Q: What is the starting design, and how does it sit on its target?

A: It is a nanobody (VHH) against a PRC-barrel domain-containing protein from Candidatus Bathyarchaeota archaeon. Structures and binding changes alike are computed from modelled interfaces, not measured.

Target: MLEKHLGERISVILDPSYGFEGKLTAVTRDPPGIWLSDAKATVLRSTIAQPIPQVVSREERSEIFINLNSVQRIEILHK

Starting nanobody: QVQLQESGGGLVQAGGSLRLSCVASGRSIFDYAMVWFRQAPGKERKFVAAIYWDTTSYAESVKGRFTISRDNAKNTVHLQMNSLKPEDTAVYYCHSWDFWADEDYWGKGTQVTVSS

Modelled complex:
């Protein structure tokens, strides 16, 4: 599953306005989660007048753990 | 790399309809903002419609006439264009923006010509 993609860059989307892109360095089971390195956390914002969002924040994270309970989608970027 | 290819353009009489398609290859389009732009000769590209997750947005000039939709299984975005007017004549471009990977891609465009 995800372990096949260790070392690859992935996108990890928590909701339509918040997510990460980074290198998958570990997959854990207790708690169920993933470690990313060289990652960027991105925050989007939309309004009723402008429903397609804009990037309002993009912060670097050297390493971050993401609990899989918080994740809606993961995509392997193959790069 | 993501590659985008538009199709469905052509010549149509005013009041008619066309359905444009944009097929993406390389990666799933579900997580991207998928956008249609159009460019008339000698003009700048202008926003037409966009879809992101469950949210759609339209330029005022096309509201009620155009509908954007997405088929994730076929990795395709559609633009259904009804009640076409001569002012809709343009090259229509498919554009994708991946907010997470901070990448964007453009298709080559498809010509739509609406005659009186």
């Amino acid at each position: 599953m995800l372990e096949k993609h260790l070392g690859e860059r992935i996108s990890v989307i928590l909701d339509p306005s918040y997510g990460f892109e980074g290198k998958l360095t570990a997959v854990t089971r207790d708690p169920p989660g993933i470690w990313l390195s060289d990652a960027k956390a991105t925050v989007l914002r939309s309004t009723i007048a402008q429903p397609i969002p804009q990037v309002v924040s993009r912060e670097e994270r050297s390493e971050i753990f993401i609990n899989l309970n918080s994740v809606q989608r993961i995509e392997i970027l193959h790069k | 790399q993501v590659q985008l290819q538009e199709s469905g353009g052509g010549l149509v009489q005013a009041g008619g309809s066309l359905r444009l398609s944009c097929v993406a290859s390389g990666r799933s389009i579900f997580d991207y903002a998928m956008v249609w732009f159009r460019q008339a000769p000698g003009k700048e590209r202008k926003f037409v419609a966009a879809i992101y997750w469950d949210t759609t947005s339209y330029a005022e000039s096309v509201k009620g006439r155009f509908t954007i939709s997405r088929d994730n299984a076929k990795n395709t975005v559609h633009l259904q264009m009804n009640s076409l007017k001569p002012e809709d004549t343009a090259v229509y471009y498919c554009h994708s923006w991946d907010f997470w990977a901070d990448e964007d891609y453009w298709g080559k465009g498809t010509q739509v010509t609406v005659s009186s």

Numbering runs sequentially along each chain, with no antibody scheme. In the binder's CDR1, R27, F30 and D31 lie by target R73 and E75. In CDR2, Y52 and W53 flank target P16, while A50, T55 and S57 meet the target loop carrying P51 and I52. In CDR3, F99 rests on target L44 and P53, W100 covers a patch including I13, Y18 and L44, and D102 and E103 form salt bridges with target R58 and K79.

Q: What happens with S to T at position 28 and S to G at position 57?

A: The mutant scores below the parent sequence. Binder S28 only grazed target R73 and E75, while S57 lay against P51 and I52. Glycine removes that side chain and adds flexibility, but the mutant cannot be placed reliably, so the cause is uncertain.

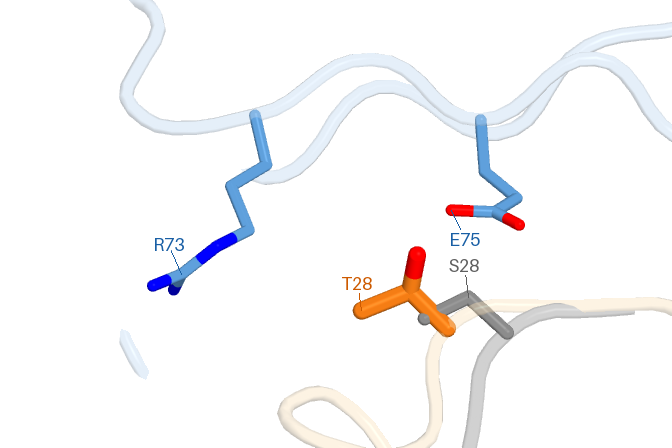
S to T at position 28 near target R73 and E75, with the old side chain gray, the new one orange and target residues blue. Throughout, dashed lines are the polar contacts of just the one model drawn; the discussion ignores those that don't recur across predictions.

Q: And Y to M at position 32, in CDR1?

A: This is predicted to bind much more tightly, and it becomes the parent sequence. The tyrosine merely brushed target E75, and methionine makes no lasting contact. Elsewhere, binder F99 gains target V55, while D31 loses I13 and its salt bridge to R73. The smaller, flexible side chain may let the loops settle differently, but the contacts do not explain so large a gain.

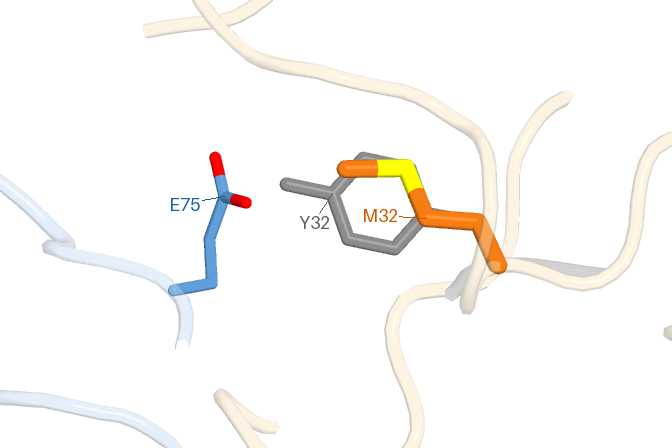
Y to M at position 32, with target E75.

Q: What about D to S at position 31 with Y to S at position 52?

A: The modelled interaction gets much weaker, and the pose changes. Binder S31 sheds a like charge near target E75 and hydrogen-bonds to E21. However, Y52 had hydrogen-bonded to the backbone of target P16 and packed against P16, L44, I52 and P53, and serine keeps only P53. Losing the ring is the likelier cause.

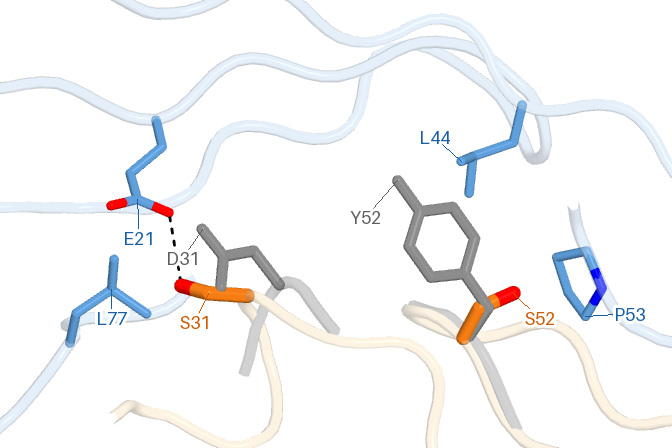
D to S at position 31 and Y to S at position 52, with the earlier binder laid onto the new pose by target E21, L44 and P53.

Q: How does A to I at position 101 fare?

A: Predicted affinity is essentially unchanged, so the parent sequence stays. This CDR3 residue trades target L77 for E21, suggesting room for a larger side chain but little reward.

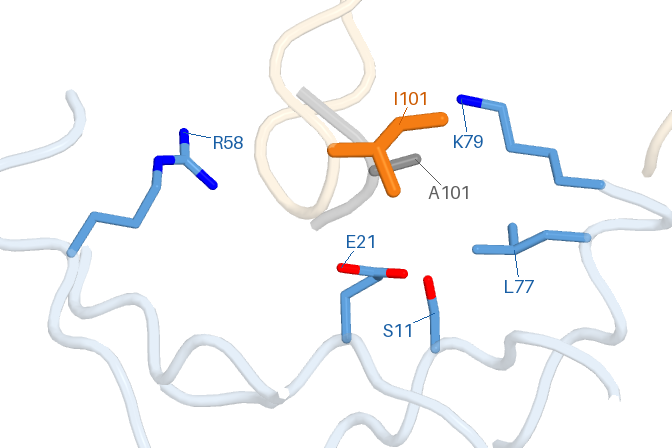
A to I at position 101, with target E21 and L77.

Q: Y to H at position 52 and W to L at position 53?

A: Together they are expected to reduce affinity sharply. No dependable pose emerges. Binder Y52 and W53 enclosed target P16, with W53 also reaching I13 and Q72. Broad aromatic faces suit proline rings, and the smaller replacements probably cover less of this surface.

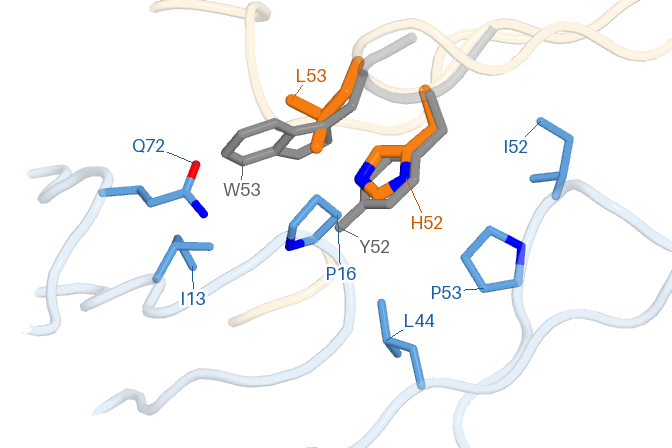
Y to H at position 52 and W to L at position 53, laid onto the earlier pose by target I13, P16 and Q72.

Q: What comes of D to G at position 31 and A to L at position 33?

A: The mutant scores about level with the parent sequence and is not kept. Binder G31 drops the negative charge near target E75 and just reaches I13, while L33 firms up a faint contact with I52. The effects may be small or may cancel.

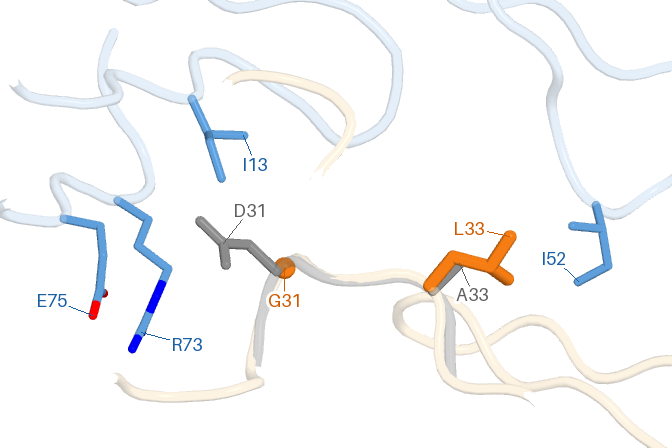
D to G at position 31 and A to L at position 33, with target I13, I52 and E75.

Q: And in CDR2, I to L at position 51 with T to L at position 55?

A: Binding is predicted to be far weaker. Position 51 had little target contact to lose. Binder T55 sat on target P51 and I52, whereas leucine meets S46 and P51. Binder S57 also loses I52, and F99 loses V55, so the longer side chain may shift the fit.

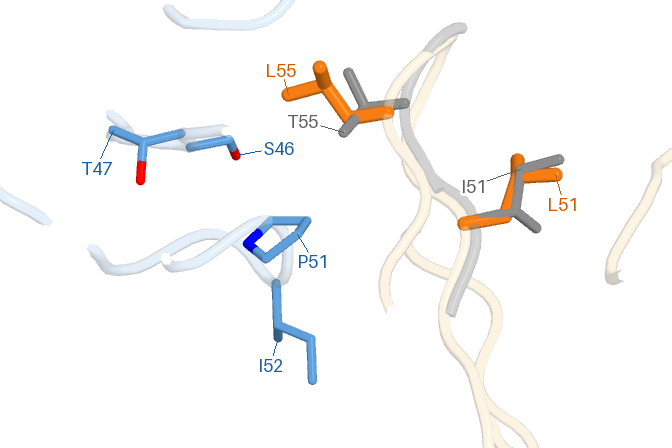
I to L at position 51 and T to L at position 55, with target S46, P51 and I52.

Q: What about S to K at position 28 and T to E at position 55?

A: The mutant scores far below the parent sequence. In the current parent, binder S28 hydrogen-bonds to target R73 and, through backbone, to E75; lysine only skims E75. Binder E55 keeps target P51 but loses I52, and a charge is a poor match for that nonpolar loop. Binder R27, S57 and F99 lose contacts too. Either edit could be responsible.

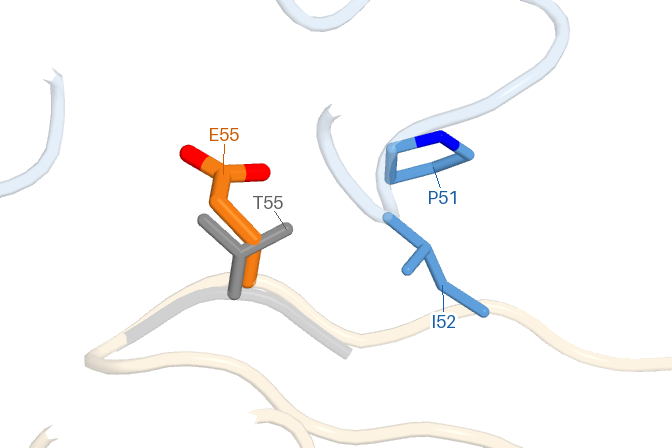
T to E at position 55, with target P51 and I52.

Q: F to E at position 30, together with I to V at position 51?

A: No real change in affinity is expected, and the parent sequence stands. Binder E30 still lies along target R73 and adds a salt bridge, perhaps compensating for the lost ring. V51, like isoleucine, hardly reaches target I52.

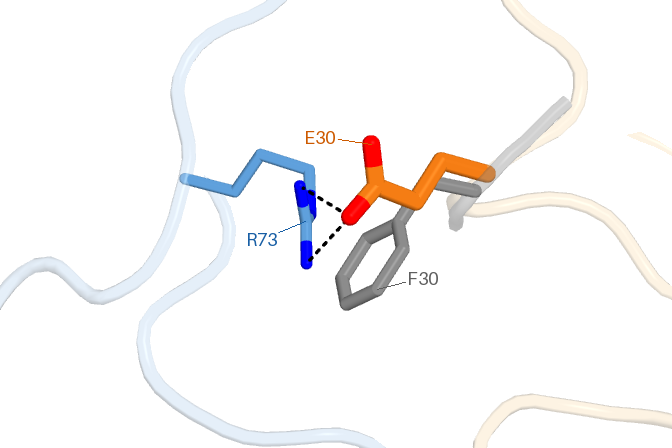
F to E at position 30, with target R73.

Q: How about R to M at position 27 and D to H at position 102?

A: The modelled interaction weakens greatly. Binder R27 lay on target E75 and L77, and D102 formed a salt bridge with R58. Both edits remove a charge that complements the target, a plausible cause, though the new pose is too uncertain to confirm it.

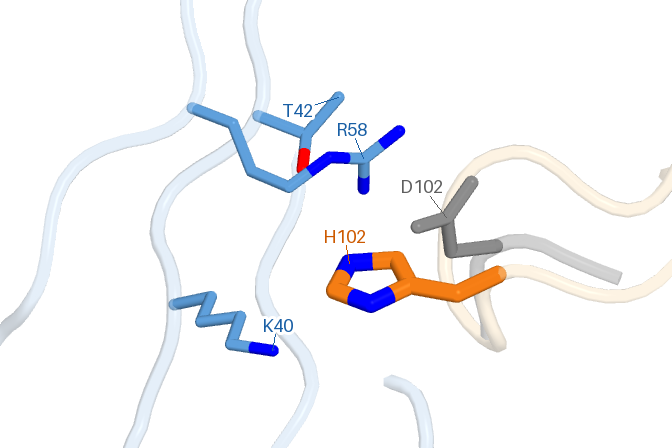
D to H at position 102, laid onto the earlier pose by target K40, T42 and R58.

Q: What of S to H at position 57, F to L at position 99 and A to V at position 101?

A: This mutant is predicted to bind much more weakly. Binder H57 moves from target I52 to P51, and V101 from L77 to E21. L99 keeps L44 and the backbone hydrogen bond to R58 but loses P53 and V55. Binder Y52 and T55 also lose packing, although R27 gains a salt bridge to E75. Since isoleucine is tolerated at 101, the other edits are more suspect.

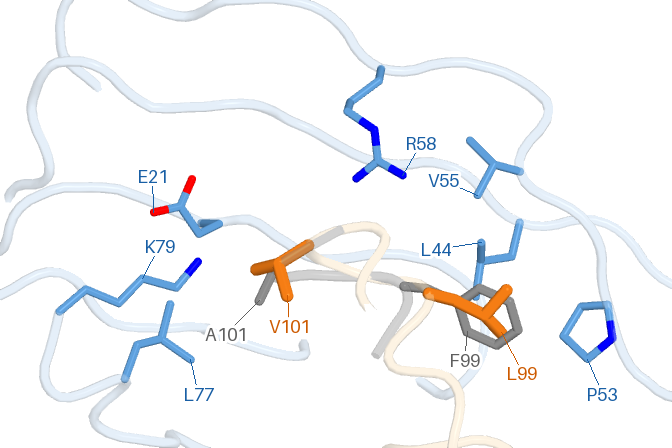
F to L at position 99 and A to V at position 101, with target E21, L44, P53 and V55.

Q: And F to Y at position 30, Y to F at position 52 and W to I at position 100?

A: A large drop in affinity is expected, and the pose is unresolved. Position 30 gains a hydroxyl, while phenylalanine at 52 lacks the one that could bond to target P16. Isoleucine is unlikely to span the patch under binder W100: target I13, P16 through G19, T42 and L44. The effects cannot be separated.

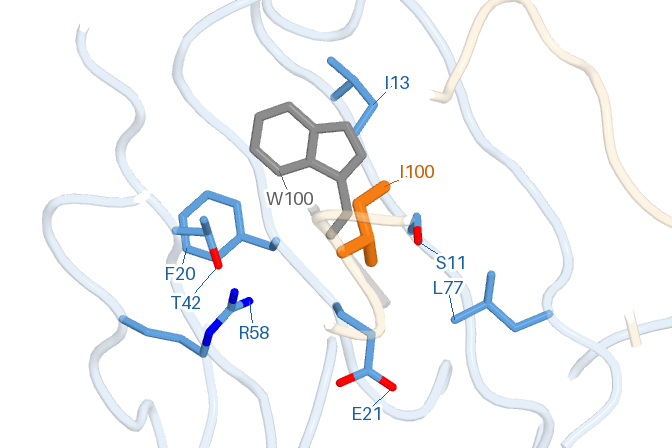
W to I at position 100, laid onto the earlier pose by target I13, T42 and R58.

Q: What does S to D at position 57 do alone?

A: It scores far below the parent sequence. Serine rested on target I52, whereas aspartate only grazes P51 and I52, and binder F99 loses V55. A carboxylate probably pays to shed water here without finding a partner.

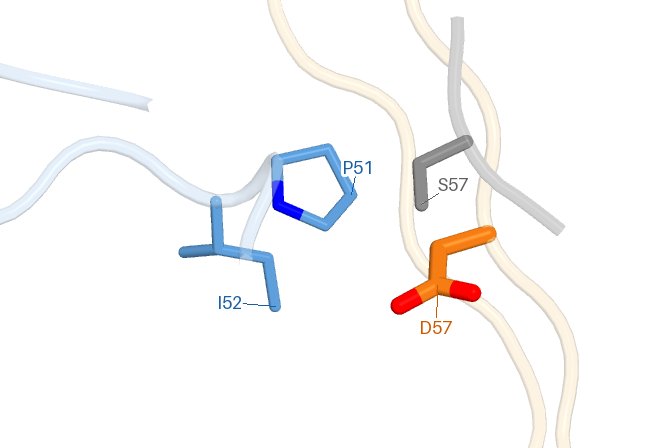
S to D at position 57, with target P51 and I52.

Q: And R to N at position 27?

A: This is expected to reduce affinity. Arginine lay across target E75 and L77, while asparagine makes only glancing contact with E75, I76 and H78. Length and positive charge both seem useful here.

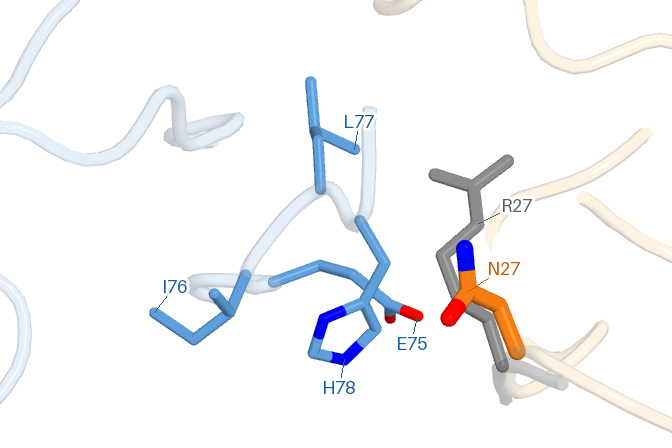
R to N at position 27, with target E75, I76, L77 and H78.

Q: What about F to D at position 30, Y to L at position 52 and D to L at position 98?

A: The modelled interaction gets far weaker, with no trustworthy pose. Binder D98 scarcely met target L77, and an acid at 30 was tolerated earlier beside R73. That points tentatively to position 52, where leucine offers target P16 neither a ring nor a hydroxyl.

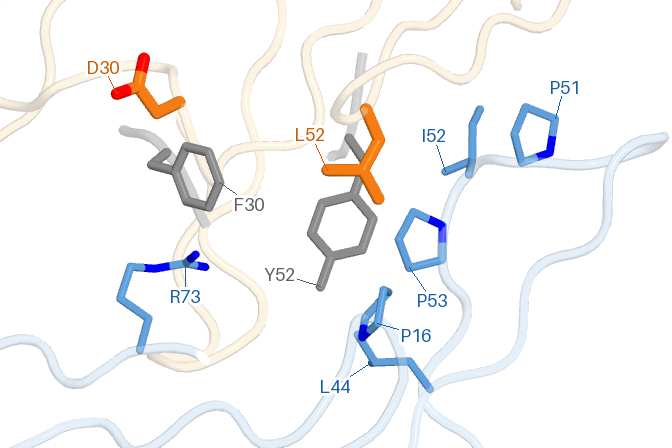
F to D at position 30 and Y to L at position 52, with target P16, L44, P53 and R73.

Q: A to L at position 33, A to R at position 50 and D to E at position 102?

A: Much weaker binding is predicted, and the placement is uncertain. Leucine at 33 was tolerated in another pairing. Binder A50 sat against target I52, where a long, charged arginine may not fit. Glutamate at 102 keeps the charge but could misalign the salt bridge to R58.

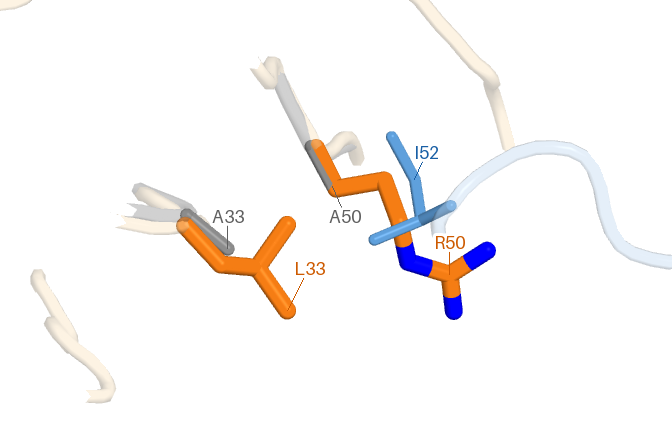
A to L at position 33 and A to R at position 50, laid onto the earlier pose by target I52.

Q: How do D to N at position 31, S to A at position 57 and A to I at position 101 fare?

A: They are expected to enhance affinity, and all enter the parent sequence. Binder N31 removes the like charge near target E75, packs on I13 and R73, and hydrogen-bonds to R73. A57 meets both P51 and I52, suiting their nonpolar character, and I101 meets E21. Binder R27 swaps L77 for a salt bridge with E75 and W53 gains D15, though S28 loses its bond to E75 and D98 approaches that acid. Isoleucine at 101 was neutral alone, so the gain probably involves 31, 57 or both.

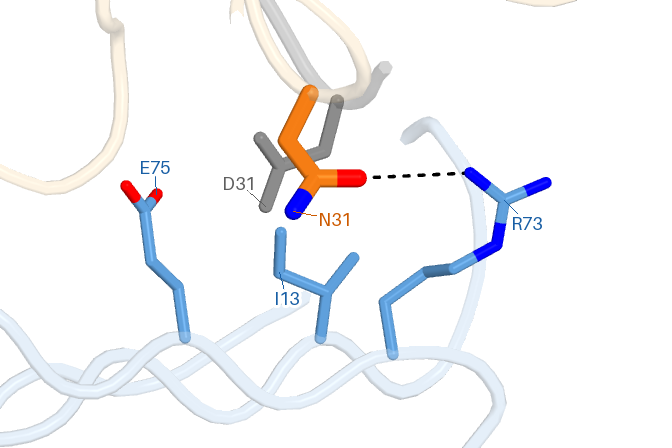
D to N at position 31, with target I13, R73 and E75.

Q: And W to K at position 97 with F to Y at position 99?

A: The mutant scores above the parent sequence and replaces it. Neither residue at 97 holds a target contact. Binder Y99 keeps L44, P53 and the backbone bond to R58, gives up V55, and adds a hydrogen bond to the backbone of P53. The new hydroxyl is a plausible explanation, but an indirect effect from 97 remains possible.

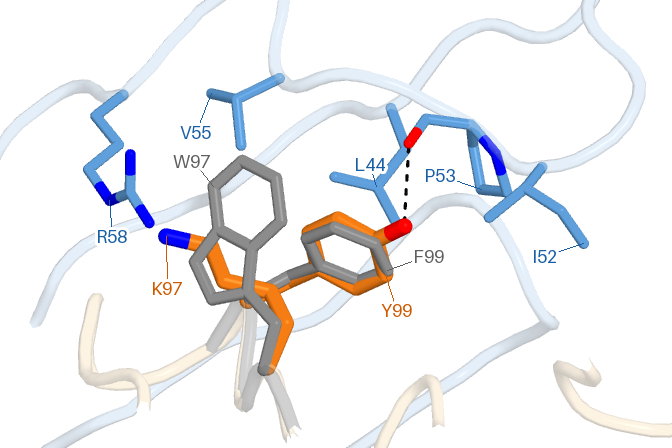
W to K at position 97 and F to Y at position 99, with target L44, P53, V55 and R58.

Q: Which design is best overall?

A: That last mutant, which carries N31, M32, A57, K97, Y99 and I101. It is predicted to bind far more tightly than the start, with a confidently modelled interface.

Final nanobody: QVQLQESGGGLVQAGGSLRLSCVASGRSIFNMAMVWFRQAPGKERKFVAAIYWDTTAYAESVKGRFTISRDNAKNTVHLQMNSLKPEDTAVYYCHSKDYWIDEDYWGKGTQVTVSS

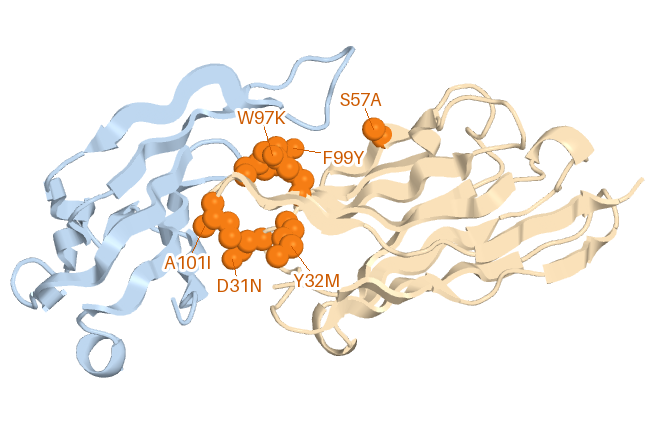
The final complex, with the target pale blue, the binder pale orange and side chains that differ from the start as orange spheres.

Q: What does this target want from a binder?

A: The predictions favor aromatics at binder positions 52, 53, 99 and 100, covering target I13, P16, L44 and P53, with tyrosines at 52 and 99 bonding to the target backbone. Every mutant that removes one of those rings or replaces Y52 scores far lower, although each carries other edits too.

Facing target P51 and I52, they favor compact, uncharged residues at binder 50, 55 and 57, and disfavor bulk or charge. At the edges, they favor binder R27 by target E75, D102 by R58 and a neutral N31 by R73. Methionine is strongly preferred to tyrosine at 32, apparently indirectly, while positions 30 and 101 seem more forgiving.